Side-chain swaps in a minibinder against a head-tail adaptor protein

The starting design was a helical minibinder of 92 residues that sat with its second and fourth helices against the target, a head-tail adaptor protein.

Target sequence: MTKAINPSRMRFRIEFGKEKATDQFNPNTGKPIKGFVPEFERWAGQWSLTQTQQITLAGAGITKAVVFFIRHDSNITDEYEIRKDGDIFTIHSIAYDDGLTADGFDLITCQKVVKHS

Starting binder: SEAEELLRMVETLFRDTMRAAERALREGADPIEIAILLLTLSIMYDALEDKIAGGEVDSEELRREVERLRRMPRSEEFVAAAHRFFHRFANQ

Backbone model:
């Protein structure tokens, strides 16, 4: 299977947002329930790490790492969280394209947040 | 073939870049930063291989940039420059 970074591999949308108070309330405390609040979406592709890459990153403290790629957008920063298919990811770093052409891709290295309900 | 020659040149550069990054780690570079750098480097290298195999690169420009990088000392500056090279050509 090819692992090319190209538009044909941008097959899903990811949401960028932040943890904020929602419009739902905890009935026991009366306080707003905090959760992921989306701000915008982008088309993306995903790069799944090999087992060796996962082990290496886990040794450095990054477990369940995922790399998304998106069309270059310098306004997207690591202050955002990402939601994909109900899963939340924190951003560790973004390798930005240099912006010299209109068709570059950014690589977002992030970590899946494990939450138990 | 031309594609095979380009692939060999790029593979050699990739391996040299990995070695230089691993040496930087031994010399005290941040292990998290190096792990992410090696990861993204591998992704961009795989994407560049596909573009070379598909004839989607400017062969003359690619050769010129590889030769420029090959002449650099294997420093952290070399690693950064090579990483930018792979990113640039993987994105074309």

Along helix 2, binder I36, L39, T40, I43 and M44 covered a largely hydrophobic surface that included target W47, L49, L57, I62, V67 and L107. Binder D46, A47 and D50 met the target's N-terminal loop, while binder H87 on helix 4 and N91 just beyond it lay by target D97 and F105. All structures and binding effects here were computed, and none was measured.

Trial 1. The swap I36T replaced a helix 2 isoleucine that rested on target I62 and T109. The predicted effect was negative, so the starting design remained the template, the best design so far. The variant could not be placed reliably, but a smaller, more polar side chain probably covered I62 less well.

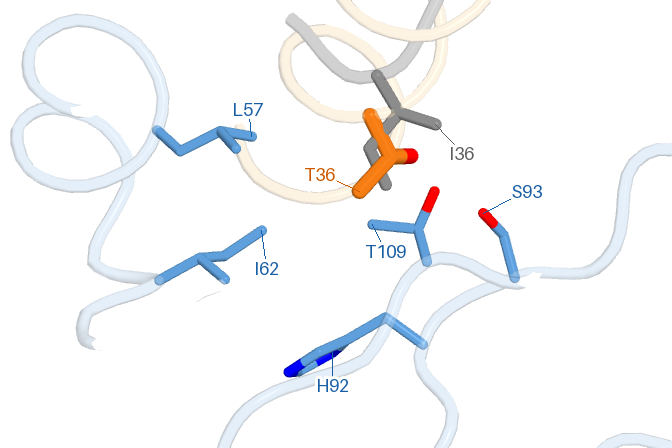
I36T is shown with the old side chain in gray, the new one in orange, and target residues including I62, S93 and T109 in blue. Here and below, any dashes link polar atoms that lie close in one sampled model; the text counts only contacts that most of the models share.

Trial 2. I43H/D50Y changed two helix 2 residues: I43 lay against target W47 and V67, and D50 hydrogen-bonded to the backbone of target K3. Together they had a strongly negative predicted effect. No trustworthy pose emerged, and this trial alone could not apportion the blame.

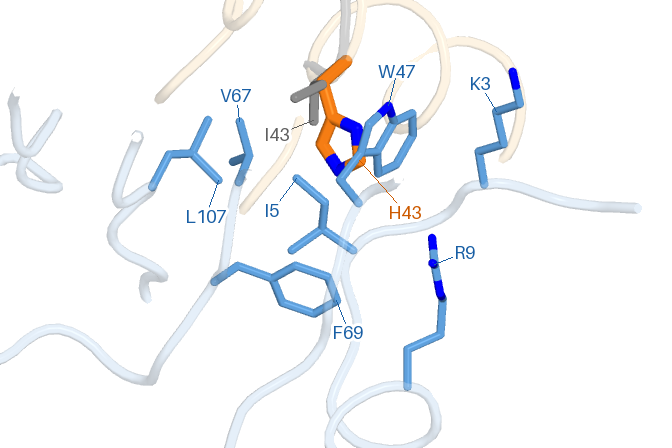
I43H is shown near target W47, V67 and L107, with the variant laid onto the earlier design's pose.

Trial 3. I32K altered a residue early in helix 2 that only grazed target A60 and I62. The predicted effect was positive, and K32 entered the template. The lysine settled against I62, perhaps because its long carbon stem could cover that residue while its charged tip tolerated the water at the interface's edge.

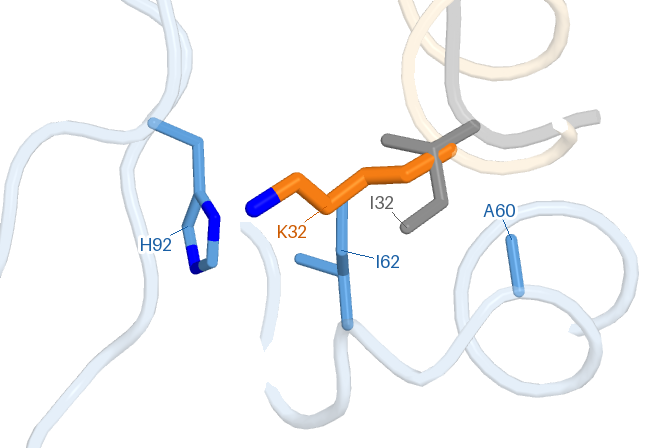
I32K appears beside target A60, I62 and H92.

Trial 4. D50N put an amide in place of the carboxylate that bonded to the target K3 backbone. Predicted binding was essentially unchanged, and the template kept D50. Asparagine preserved the hydrogen bond and touched target T2, suggesting that the charge mattered little.

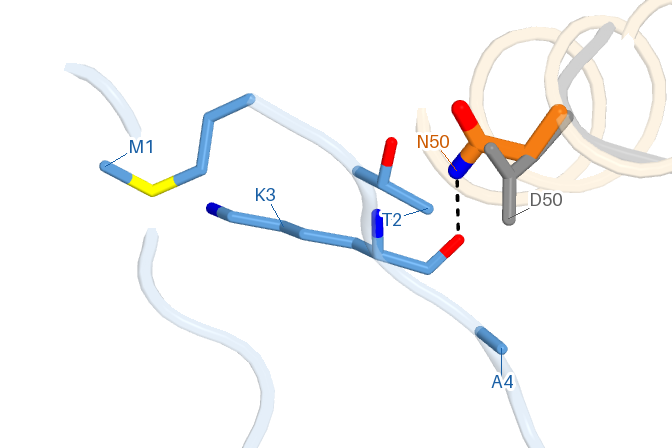
D50N is drawn with target M1, T2, K3 and A4.

Trial 5. D50Y, now alone, exchanged the same partner of the K3 backbone for an aromatic residue. The predicted effect was about neutral, and the template stood. Tyrosine gave up the hydrogen bond and leaned on target A4. This tolerance pointed to I43H as the likely culprit in trial 2.

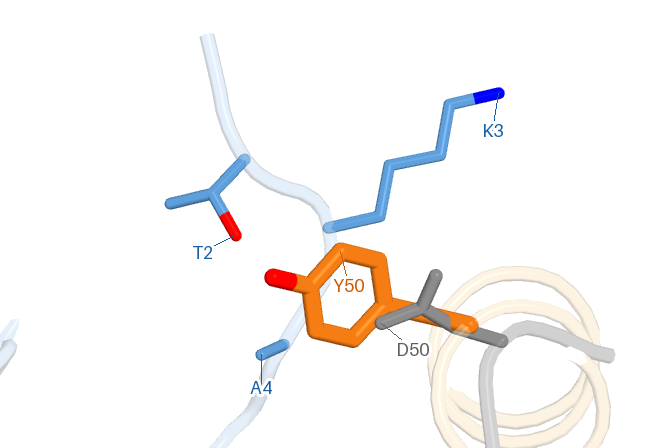
D50Y is drawn with target T2, K3 and A4.

Trial 6. I43V trimmed one carbon from the side chain lying on target W47 and V67. The effect on predicted binding was strongly negative. The pose was too uncertain to interpret, but the results for histidine and valine together suggested a site that needed both the hydrophobicity and the reach of isoleucine.

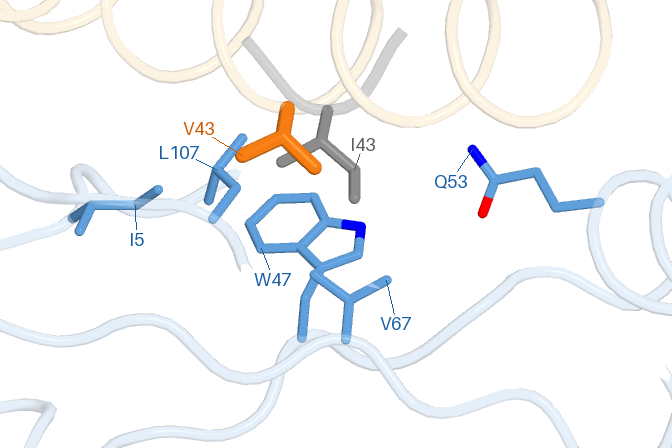
I43V is shown among target residues including W47, V67 and L107.

Trial 7. A35G removed a helix 2 methyl group that lightly brushed target T56, L57 and A60. A large negative effect was predicted. Glycine kept only a faint contact with L57. Such marginal contacts hardly explained the drop, and glycine's tendency to destabilize helices was a likelier cause.

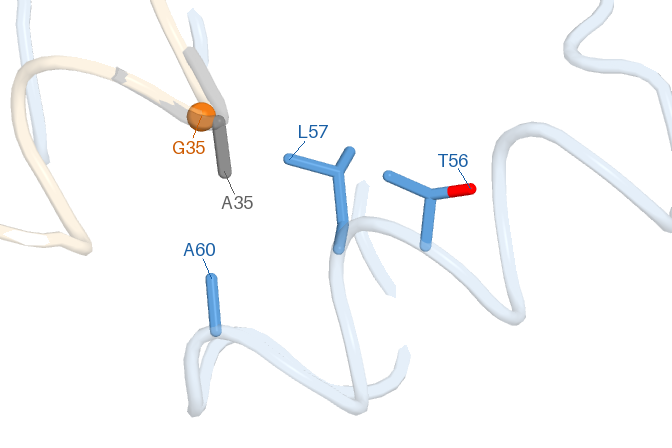
A35G appears with target T56, L57 and A60.

Trial 8. H87D replaced the helix 4 histidine that lay across target A95, Y96 and D97 and hydrogen-bonded to the target F105 backbone. The predicted effect was sharply negative. No dependable placement was found, though a short acid would plausibly lose the ring's contacts and be repelled by D97.

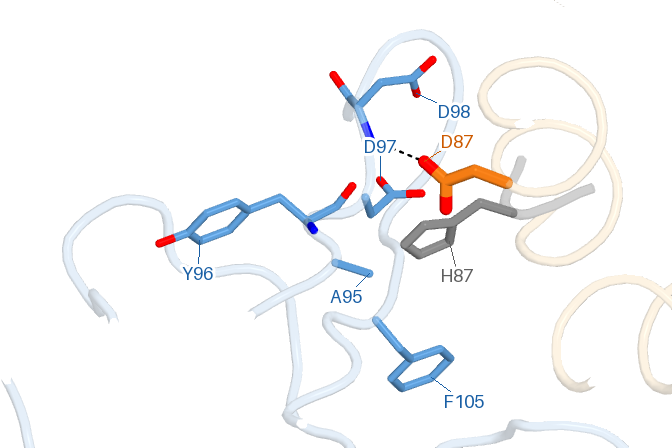
H87D is shown near target A95, Y96, D97 and F105.

Trial 9. T40W enlarged a residue midway along helix 2 that touched target L107. Its predicted effect came out negative. The tryptophan nevertheless reached target S93, I94, A95 and L107 and hydrogen-bonded to target T109. Those contacts did not explain the loss, although so bulky a ring may have disturbed the seating of the helix.

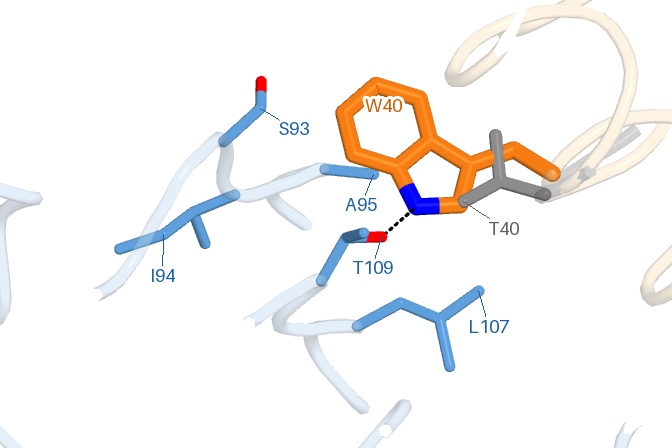
T40W is drawn with target S93, I94, A95, L107 and T109.

Trial 10. D46E/A47S changed neighbors on helix 2. In the current template, D46 only skimmed target K3, and A47 only skimmed target K3 and A4. The pair had a positive predicted effect and was carried forward. E46 reached target W47, S47 touched A4 and hydrogen-bonded to the target I5 backbone, and binder K51 also met A4. The longer acid, the new hydroxyl or both may have helped, as neither was tested alone.

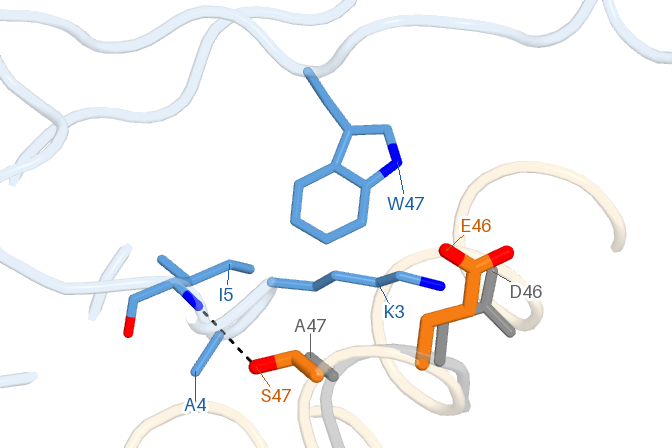
D46E/A47S is shown with target K3, A4, I5 and W47.

Trial 11. L39E placed an acid where a helix 2 leucine nestled among target L49, Q53, L57 and V67. The prediction was heavily negative. Glutamate retained L49 and L57 and hydrogen-bonded to target T109, but that bond probably could not repay the cost of burying a charge among hydrophobic side chains.

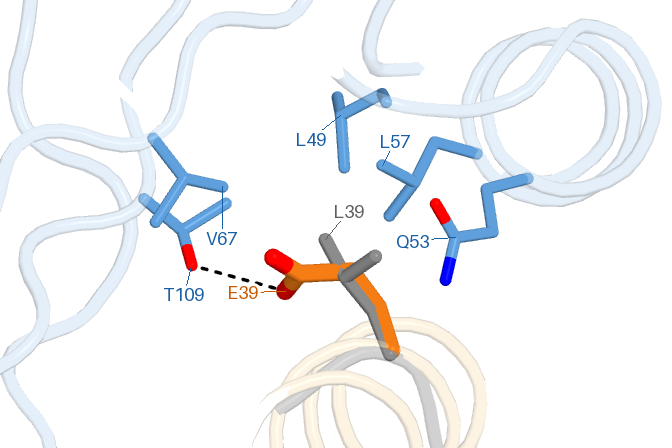
L39E appears among target L49, Q53, L57, V67 and T109.

Trial 12. H87E substituted a longer acid than in trial 8 for the histidine spanning target A95 to D97 and bonded to target F105. The predicted effect was strongly negative. Glutamate scarcely contacted that stretch and lost the backbone bond. Binder N91 also lost its hold on target D97 and G104, and binder S47 left target A4, suggesting that the disturbance spread.

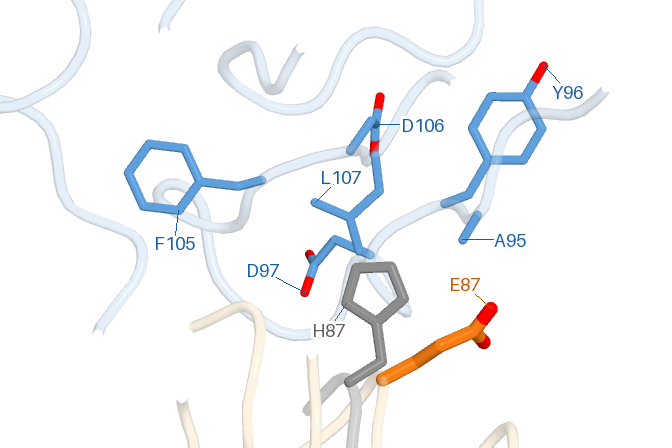
H87E is drawn near target A95, Y96, D97 and F105.

Trial 13. T40Q gave the position resting on target L107 a longer, flexible polar side chain. With a positive predicted effect, it joined the template. Glutamine hydrogen-bonded to target S93, apparently reaching a partner that threonine missed without bringing the bulk of tryptophan.

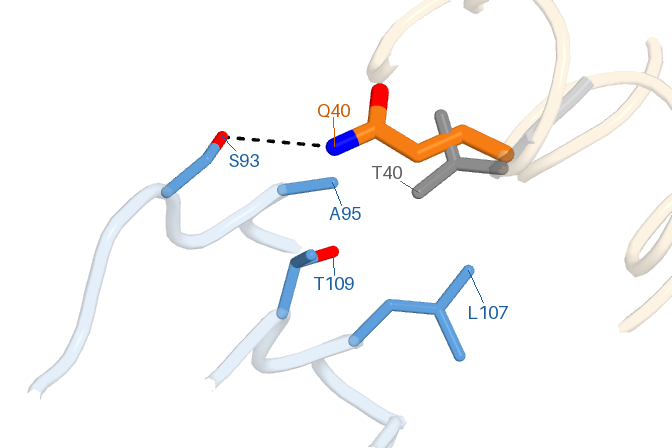
T40Q is shown with target S93, A95, L107 and T109.

Trial 14. H87V set a small, uncharged residue in place of the histidine contacting target A95, Y96, D97 and the F105 backbone. The predicted effect was large and negative. Valine kept only D97, and new contacts of binder D50 with target K3 and binder R88 with target L100 did not compensate. Charge alone therefore could not explain the losses at position 87, where histidine's shape and hydrogen bond probably mattered.

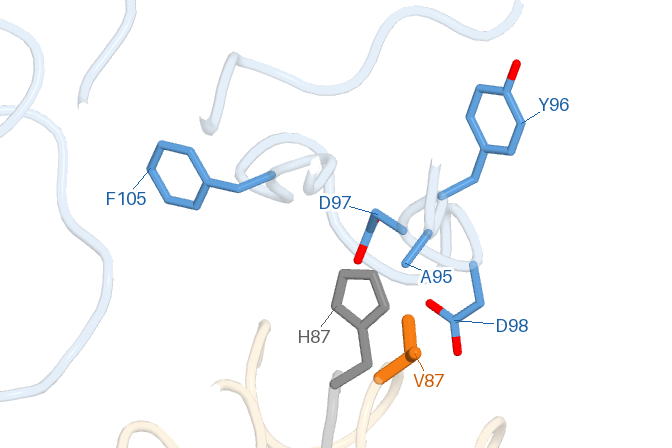
H87V appears near target A95, Y96, D97 and F105.

Trial 15. N91W replaced the asparagine in the binder's C-terminal loop, which touched target G104 and F105 and hydrogen-bonded to target D97 and the F105 backbone. The predicted effect was positive, and this variant became the template. Tryptophan spread over target I5, N6, P7, M10, D103, G104 and F105 and hydrogen-bonded to D103, while binder Q92 gained a main-chain hydrogen bond with I5. The indole seemed to bridge the target's N-terminal segment and the loop before F105.

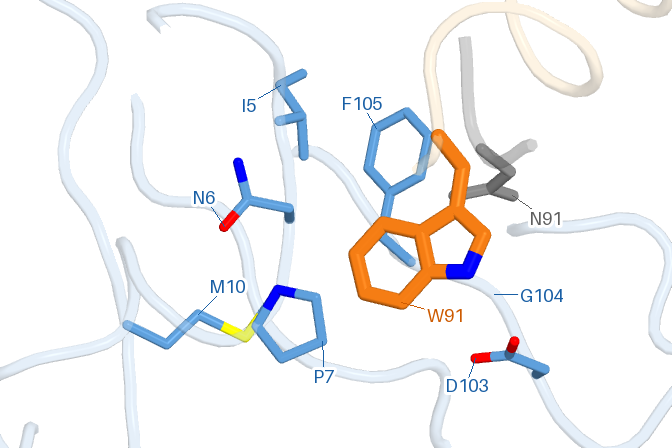
N91W is drawn among target I5, N6, P7, M10, D103, G104 and F105.

Trial 16. H83W/A90W enlarged two helix 4 residues, of which H83 just grazed target A95 and A90 sat on target F105. Their combined predicted effect was strongly negative. W83 contacted A95, and W90 reached target I5, F105 and L107. Binder H87 traded its F105 backbone bond for one to target Y96, and binder W91 bonded to target D97. Binder Q40 and S47 lost their packing against L107 and I5, respectively. Crowding seemed likely, though neither swap could be singled out.

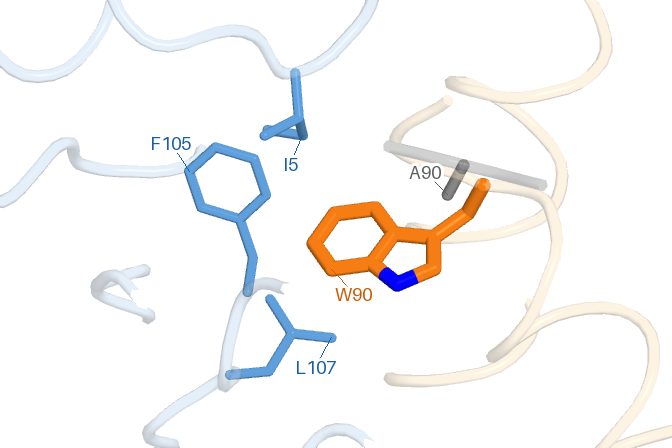
A90W is shown with target I5, F105 and L107.

Trial 17. W91F shrank the ring that spanned the target's N-terminal segment and its D103 to F105 stretch. A negative effect was predicted, and the template kept W91. Phenylalanine touched target I5, F105 and L107 but lost the other contacts, including the D103 bond. Binder Q40 also slipped off L107, and binder S47 off target I5 and W47. The site probably preferred the indole's greater area and its NH donor.

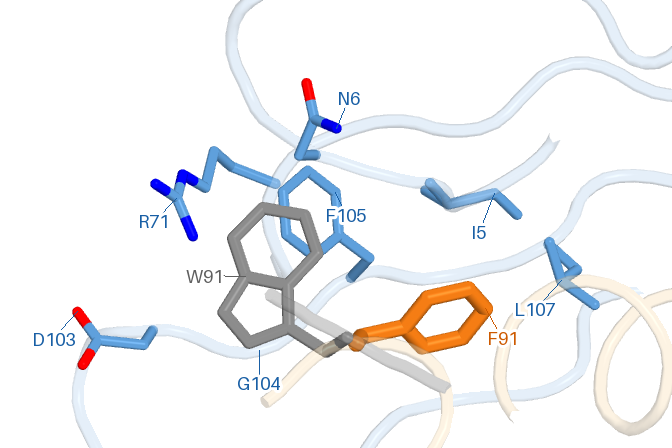
W91F appears with target residues including I5, D103, F105 and L107.

The best design overall was that of trial 15, which carried I32K/T40Q/D46E/A47S/N91W. It was predicted to bind far better than the start, and its interface was modelled with confidence.

Final binder: SEAEELLRMVETLFRDTMRAAERALREGADPKEIAILLLQLSIMYESLEDKIAGGEVDSEELRREVERLRRMPRSEEFVAAAHRFFHRFAWQ

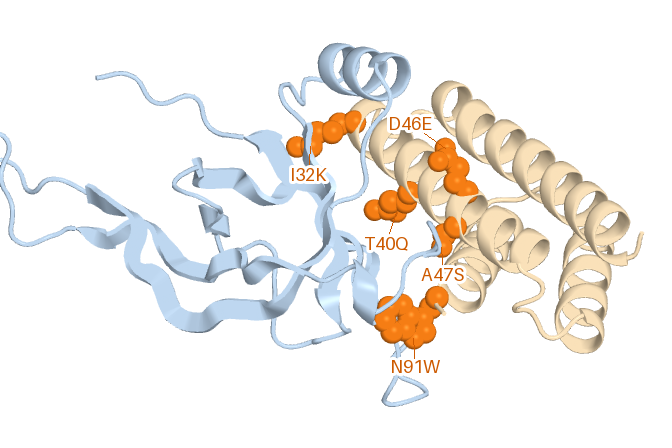
The whole final complex is shown with the target in pale blue, the binder in pale orange and the side chains that differ from the start as orange spheres.

Against this target, the predictions favored a hydrophobic stripe of binder I36, L39 and I43 over target W47, L49, L57, I62 and V67, with alanine rather than glycine at position 35. Around it they favored polar side chains that could reach a partner. In the final model, binder K32 bonded to target H92, Q40 to target S93, and the jointly tested E46 and S47 to target K3 and the I5 backbone, respectively. Binder position 50 accepted an acid, an amide or tyrosine about equally.

Near the binder's C-terminus, the predictions favored histidine at 87, bonded to the target F105 backbone, and tryptophan at 91, reaching from target I5 to D103. They argued against shrinking the stripe or making it polar, replacing H87 with an acid or valine, and placing tryptophan at 40 or at 83 and 90 together, even where it added contacts.